A flat, mixed protein surface asks a lot of an antibody. Greasy side chains need company from other greasy side chains, charged ones need an opposite charge or water, and exposed strand edges offer backbone groups that want hydrogen bonds. A binder has to satisfy all three at once, within a few loops.

The target here is a LytTr DNA-binding domain-containing protein from Paenibacillus, and the binder is an antibody Fv made of a heavy chain (HC) and a light chain (LC). Residues are numbered sequentially along each chain shown. Structures and outcomes alike are computed, and no experiment has checked them.

Target sequence: MKLLTVKMHGRTGEDSDFVLLDLINEVNAIDLWDRTKNSSSVLAFHTARGSYLALTTLSDIAKAWEQYGFTLVGKDIVINQNRVDNIKAIDNNGSVVTFVDGMHCNVKKQI

Starting design, heavy chain then light chain: VH: QVQLVQSGGGVVQPRRSLRLSCAASGFTFSDHDMHWVRQAPGKGLEWVAVITFNENKKYYADSVKGRFTVSRDNSKNTLYLQMNSLRAEDTSVYYCARLKYIKVGRFYYLGYLDTWGQGTLVTVSS VL: QPVLTQPPSASGSPGQRVTISCSGSSSDIERISINWYQQLPGTAPKLLIYSDNKRASGVPDRFSGSKSGTSASLAISGLQSEDEAVYYCAAFEYDIGRIAVFGGGTKLTVL

The two are predicted to dock like this:
Amino acid sequence: MKLLTVKMHGRTGEDSDFVLLDLINEVNAIDLWDRTKNSSSVLAFHTARGSYLALTTLSDIAKAWEQYGFTLVGKDIVINQNRVDNIKAIDNNGSVVTFVDGMHCNVKKQI
Amino acid sequence: QVQLVQSGGGVVQPRRSLRLSCAASGFTFSDHDMHWVRQAPGKGLEWVAVITFNENKKYYADSVKGRFTVSRDNSKNTLYLQMNSLRAEDTSVYYCARLKYIKVGRFYYLGYLDTWGQGTLVTVSS
Amino acid sequence: QPVLTQPPSASGSPGQRVTISCSGSSSDIERISINWYQQLPGTAPKLLIYSDNKRASGVPDRFSGSKSGTSASLAISGLQSEDEAVYYCAAFEYDIGRIAVFGGGTKLTVL
């Protein structure tokens, strides 16, 4: 299952700015990215190779792909459970989620 | 000042064991993956092993898998490499190195080995 | 696991510009970050360039990195005798992510 996305950083204005992501096998997490404090948030897809932007909402992603392991956590991030290597509780009701490719992130909800 | 100070090298006979140590200071040791990298005399760098910051994973080069064990003691800020069943081809200068993650918002990406120890010579010789 | 291939040697005269290449064999090098390390004689390696083109702290701006297609390059302008060293490109393996890979190294001689 592939989704066309755009690089979050390092754009050149060329076709190489657009990346087909393998959502099931490559994406570790999806959250919202704010370009400025006065603009609408954009969905961001996070992989070991970097972050990419799309136009769909977190709630839609979580609903559509729940059967593939994508889970909404704390209303602000979707985690691909099939890409999780380890989850460790941290102070103050959070967790560190480590992915199979070496990436990690903090989530606000203890999982 | 960020520093890695190594110890434990020497000359050993084949099939014997040796334990290398790497003492860290000047940073939060438990925030970093730690690597071992070796260099045979006159040769290039060869990655050996990594232990993750939360100790949940250890990875090894095929050349040492089953013989070497990486470990860490976060209470002592110390990284270890236990080398068993040593062979002549294990003769190298062994470096410990700190992985620094690149932080982008809440996400941490594998970055680079920004701090290296001074190196410890291990010679495996009859 | 990617294989990073470097020329075994390079040379230049003081004040000249030299480039050192790093090419991949099994993966699209465009999709992974390339780091560069300098190893002066008898010393540990030192980080020079990270994320393809970013200089580490204290590295002079005459060192630069770039990446295009299947190749990355380290360029040294205004070559100085102190630049005589072995230079390694490096990356993390794409699938597992935590396994580091080094090129064979390029011995730079200043004539």

The target site mixes acids (E26, D31, D76, D85) with bases (R49, K108), around a patch that includes A29, I77 and M103. In the starting model, HC CDR-H3 covers that patch with F107 and Y109, while HC R106 forms a salt bridge with target D76. HC CDR-H2 works nearby, with K57 paired to target D85. Each design below changes the working design, meaning the best one so far.

The first design combines HC F107->T, HC Y109->T and LC R31->W, and it is predicted to bind worse. In the starting model, HC F107 lies against target I77, M103 and C105, and HC Y109 against M103, while LC R31 has no steady partner. The model offers no reliable placement for the new side chains. A likely reason is that two small, polar threonines cover a greasy patch poorly. The starting design stays.

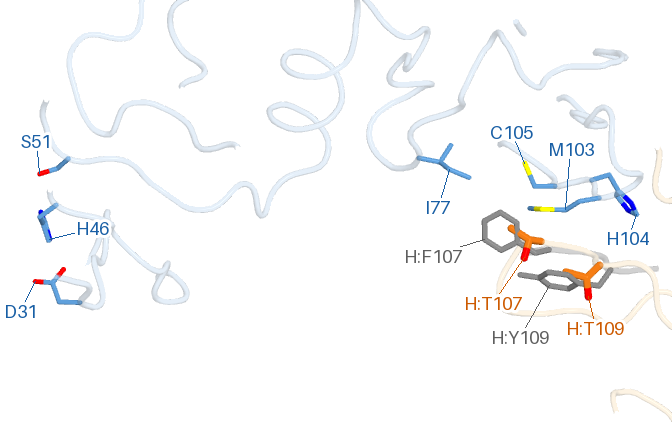
HC F107->T and Y109->T near target I77, M103 and C105, with the old side chains in gray, the new ones in orange and the target's residues in blue. Dashes in these pictures mark polar contacts in a single prediction; a bond that most other predictions lack is treated as absent in the text.

Next come HC F53->A, HC Y101->D and LC Y94->F, again on the starting design. The modelled interface deteriorates. HC F53, in CDR-H2, packs against target V96 and H104, and HC Y101, in CDR-H3, also rests on H104; LC Y94 makes only slight contact with D101. The two heavy-chain swaps remove aromatic surface, which may be the cost, though the new contacts can't be read with confidence. The working design is unchanged.

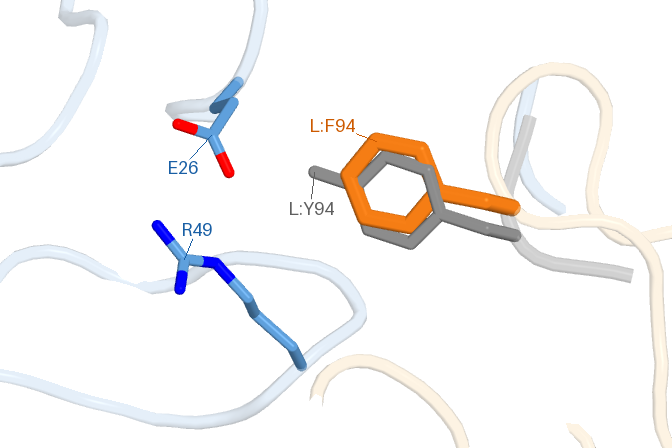
LC Y94->F in CDR-L3, with target E26 and R49.

The third design carries HC K57->V, HC Y101->R and HC Y108->Q. Together they are expected to hurt binding. HC K57 forms a salt bridge with target D85, which an uncharged valine cannot do. HC Y101 and Y108 both pack on target H104, and Y108 also pairs with it backbone to backbone. The lost charge pair is a plausible part of the problem, but the three swaps are not separated. The starting design is kept once more.

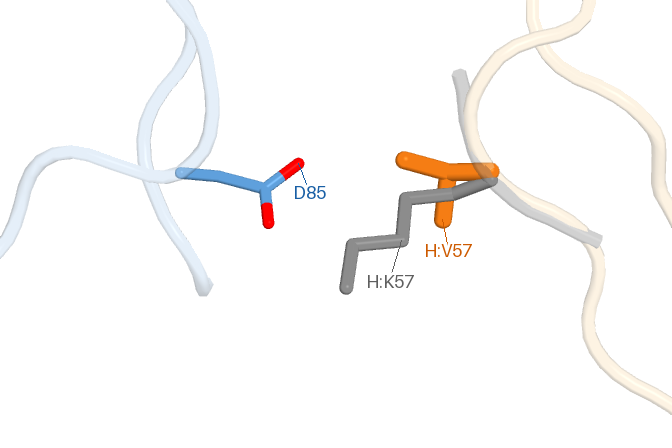
HC K57->V laid onto the earlier design's pose, facing target D85.

Two swaps follow: HC K57->R and HC F107->I. This design is predicted to bind better, and it becomes the working design. HC R57 keeps the salt bridge with target D85. HC I107 still packs on M103 and C105, gives up I77, and adds A29 and H46. Isoleucine is smaller than phenylalanine but still hydrophobic, so it probably suits this patch. Nearby, HC Y109 now hydrogen-bonds to the backbone of target G50. Which swap matters more is unknown.

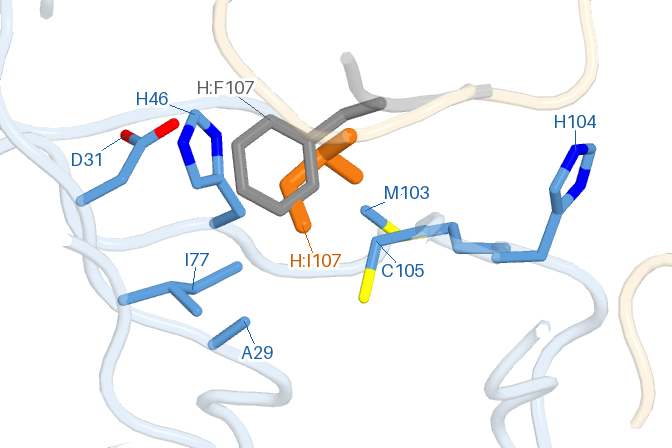
HC F107->I among target A29, H46, I77, M103 and C105.

On that new base, the next design makes HC N56->S, LC I96->Y and LC R98->W. The modelled interaction stays about as strong as before, so the working design does not change. HC N56 hydrogen-bonds to target D85, while S56 bonds to N86 instead. LC R98 has a salt bridge with D85 and packs on G102; W98 gives up the charge pair but spreads over D85, T98, V100 and G102. Losses and gains may roughly cancel.

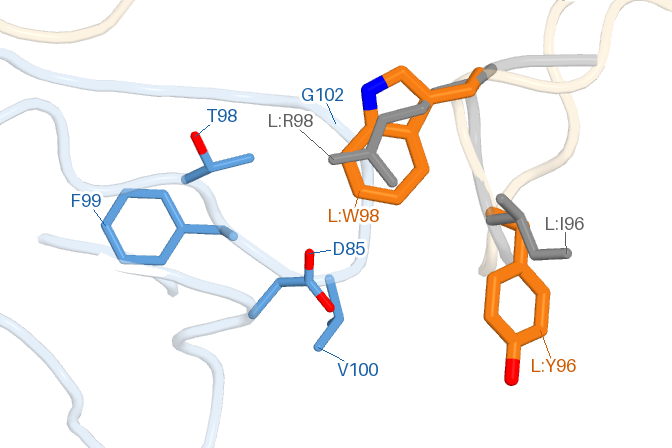
LC R98->W and I96->Y beside target D85, T98, V100 and G102.

Then HC N56->D, Y101->L, V104->I and Y109->R are tried together. The design is predicted to bind worse and is set aside. HC D56 barely meets target N86 and K88, and its new negative charge sits in a region that already holds target D85, which may be unfavorable. HC L101 touches H104 only lightly, and HC F53 loses its packing on V96 and H104. HC R109 keeps M103 but not Y109's hydrogen bonds to H46, S51 and G50. HC I104, by contrast, packs on both M8 and H46. With four swaps at once, none can be singled out.

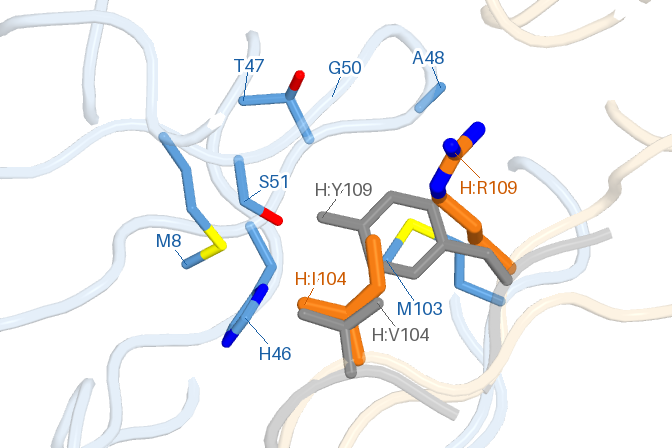
HC Y109->R and V104->I near target M8, H46, G50, S51 and M103.

Another set of four on the same working design is HC F53->D, N54->S, V104->H and Y108->T. The modelled interface deteriorates badly, and nothing is carried forward. In the working design HC F53 packs on target V96 and H104, V104 on M8, and Y108 on H104, while N54 has only light contacts. The swaps trade three hydrophobic or aromatic side chains for more polar ones, a probable source of trouble, but the model gives no trustworthy view of the replacements.

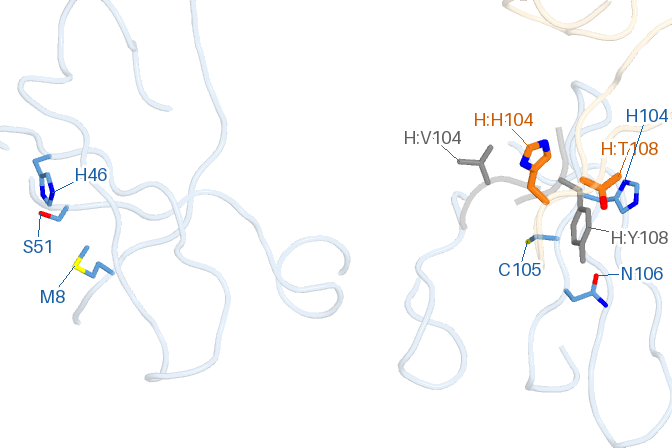
HC Y108->T and V104->H near target M8, H46 and H104.

A smaller design pairs HC F53->L with HC V104->H. It is expected to hurt binding severely, so the working design stands. HC F53 leaves its contacts with target V96 and H104, and V104 its contact with M8. Leucine is still hydrophobic, so lost greasiness at position 53 is not an obvious explanation. Without a dependable pose, the contacts leave this result unexplained.

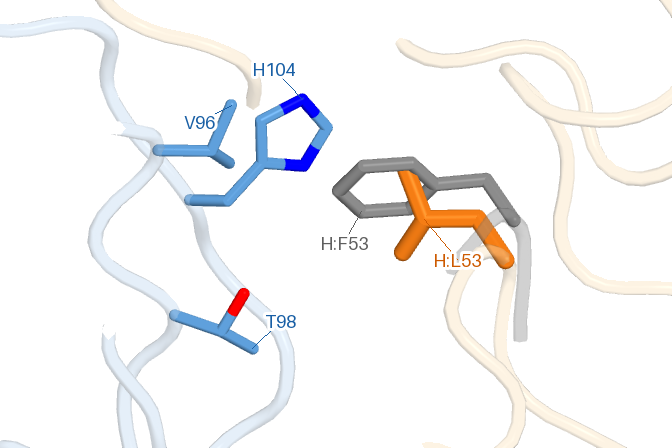
HC F53->L near target V96, T98 and H104.

Now HC N54->Y, HC R57->K, HC Y109->L and LC R98->Y go in together. The modelled interaction gets much weaker, and the working design remains in place. HC Y109 hydrogen-bonds to target H46 and S51 and to the backbone of G50; leucine's side chain can form no such bonds. Both HC R57 and LC R98 form salt bridges with D85. Lysine keeps the positive charge but tyrosine does not. Lost polar contacts are a reasonable suspicion, not a proven cause.

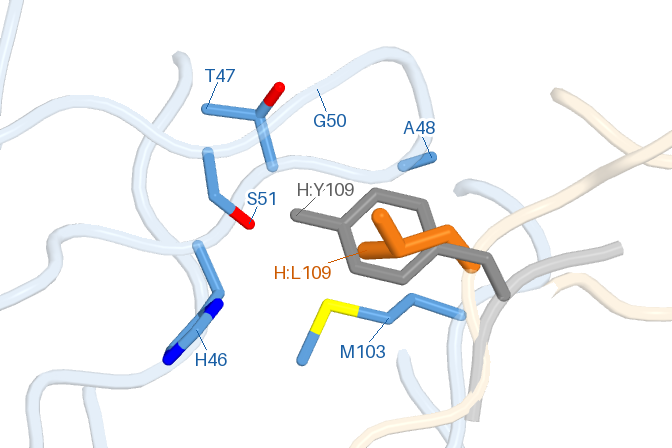
HC Y109->L near target H46, G50, S51 and M103.

The next design combines HC I107->H with LC R31->Q. It is predicted to bind worse and is not kept. HC I107 packs on target A29, H46, M103 and C105, a setting where a more polar histidine is probably less at home. LC R31 packs on target R49 despite the like charges, so removing its charge might have seemed harmless. The pair is not separated, and the new pose is uncertain.

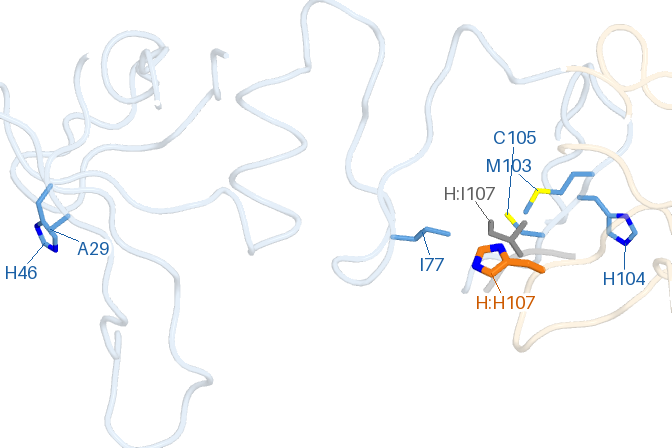
HC I107->H among target A29, H46, M103 and C105.

Four swaps come next: HC V104->H, HC Y109->R, LC S33->W and LC I96->G. The modelled interface improves, and all four join the working design. HC R109 hydrogen-bonds to target S51 and to the backbones of T47 and G50, and packs on A48 and G50. Arginine's several polar groups plausibly suit this edge. HC H104 has no steady contact here, and LC W33 and G96 touch the target only lightly. Since both heavy-chain swaps also appeared in weaker designs, their value seems to depend on their surroundings.

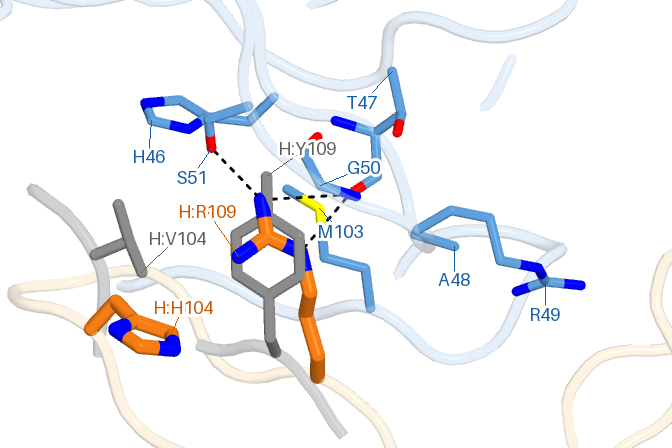
HC Y109->R and V104->H near target T47, A48, G50 and S51.

From there, HC D33->N, HC F53->L and LC S51->E are made together. This design is predicted to bind better still and becomes the working design. The whole pose shifts. HC N33, in CDR-H1, gains a hydrogen bond to the backbone of target D101; losing a negative charge near that acid may help. HC L53 packs on G102 and H104 in place of V96 and H104, and HC N54 now bonds to D85. LC E51 only grazes H9. The shift makes individual credit impossible.

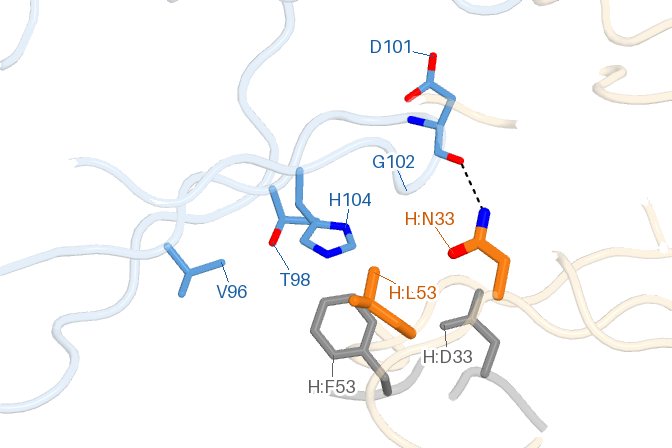
HC F53->L and D33->N near target V96, D101, G102 and H104.

HC H104->V and HC R106->G follow. The modelled interaction gets far weaker, so both are dropped. In the shifted pose, HC H104 hydrogen-bonds to target D31 and to the backbone of W33; valine packs on M8, W33 and H46 but loses those bonds. HC R106 holds a salt bridge with D76 and packs on I77, N106 and K108. Glycine has no side chain to replace any of this, which probably contributes to the drop.

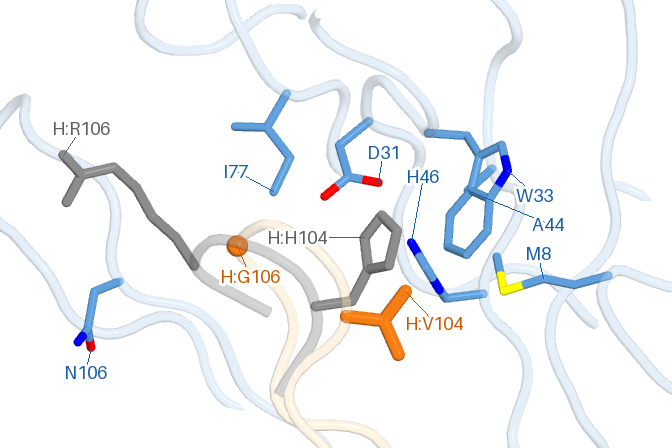
HC R106->G and H104->V near target D31, W33, H46, I77 and N106.

With those two residues retained, the next design brings HC Y101->F, LC G97->I and LC A100->S. It is predicted to bind better, and its swaps are carried forward. HC F101 loses a hydrogen bond to the backbone of target G102 but still packs on G102 and H104, so the aromatic ring may be what counts. LC I97 barely reaches R83, and LC S100 has no steady contact. Elsewhere, LC D28 pairs with R49, LC R31 with E26, and LC E51 hydrogen-bonds to H9, while HC R109 gives up H46 and S51.

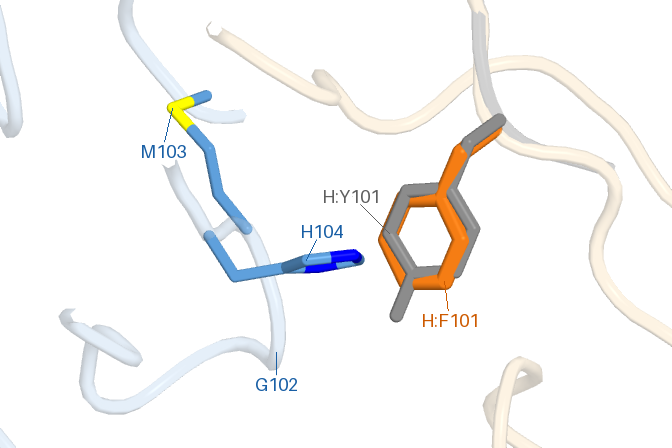
HC Y101->F beside target G102 and H104.

This is the best design overall, and it is predicted to bind far better than the starting one.

Final design, heavy chain then light chain: VH: QVQLVQSGGGVVQPRRSLRLSCAASGFTFSDHNMHWVRQAPGKGLEWVAVITLNENRKYYADSVKGRFTVSRDNSKNTLYLQMNSLRAEDTSVYYCARLKFIKHGRIYRLGYLDTWGQGTLVTVSS VL: QPVLTQPPSASGSPGQRVTISCSGSSSDIERIWINWYQQLPGTAPKLLIYEDNKRASGVPDRFSGSKSGTSASLAISGLQSEDEAVYYCAAFEYDGIRISVFGGGTKLTVL

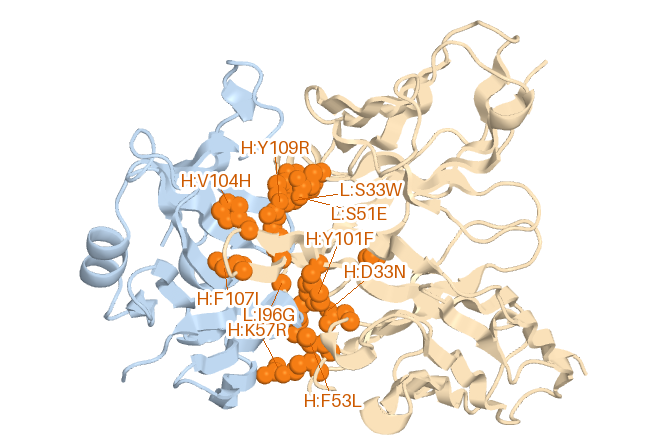
The whole final complex, with the target in pale blue, the binder in pale orange and the side chains that differ from the start as orange spheres.

What does this target want from a binder? The predictions favor a hydrophobic side chain at HC 107, over target A29, I77 and M103: isoleucine is in the best design, while threonine and histidine appear only in weaker ones. They favor a positive charge at HC 57 facing D85, with arginine the preferred form, and arginine at HC 106 facing D76. At HC 101, an aromatic ring against G102 and H104 looks best, since aspartate, arginine and leucine all sit in weaker designs. HC Y108 is worth keeping for its contacts with H104.

Other positions depend on context. HC L53, H104 and R109 all belong to the best design, yet each also appears in a poorer one, so they are best judged with their neighbors in place. On the light chain, the final model places W33 against M8, H9, G50 and S51, and matches R31 with E26, D28 with R49 and E51 with H9. These look useful, but no design tests them alone.

The things to avoid are polar replacements over the greasy patch, loss of the positive charges facing D85 and D76, and added negative charge near D85. Because most swaps came in groups, these are leanings of the predictions rather than settled rules.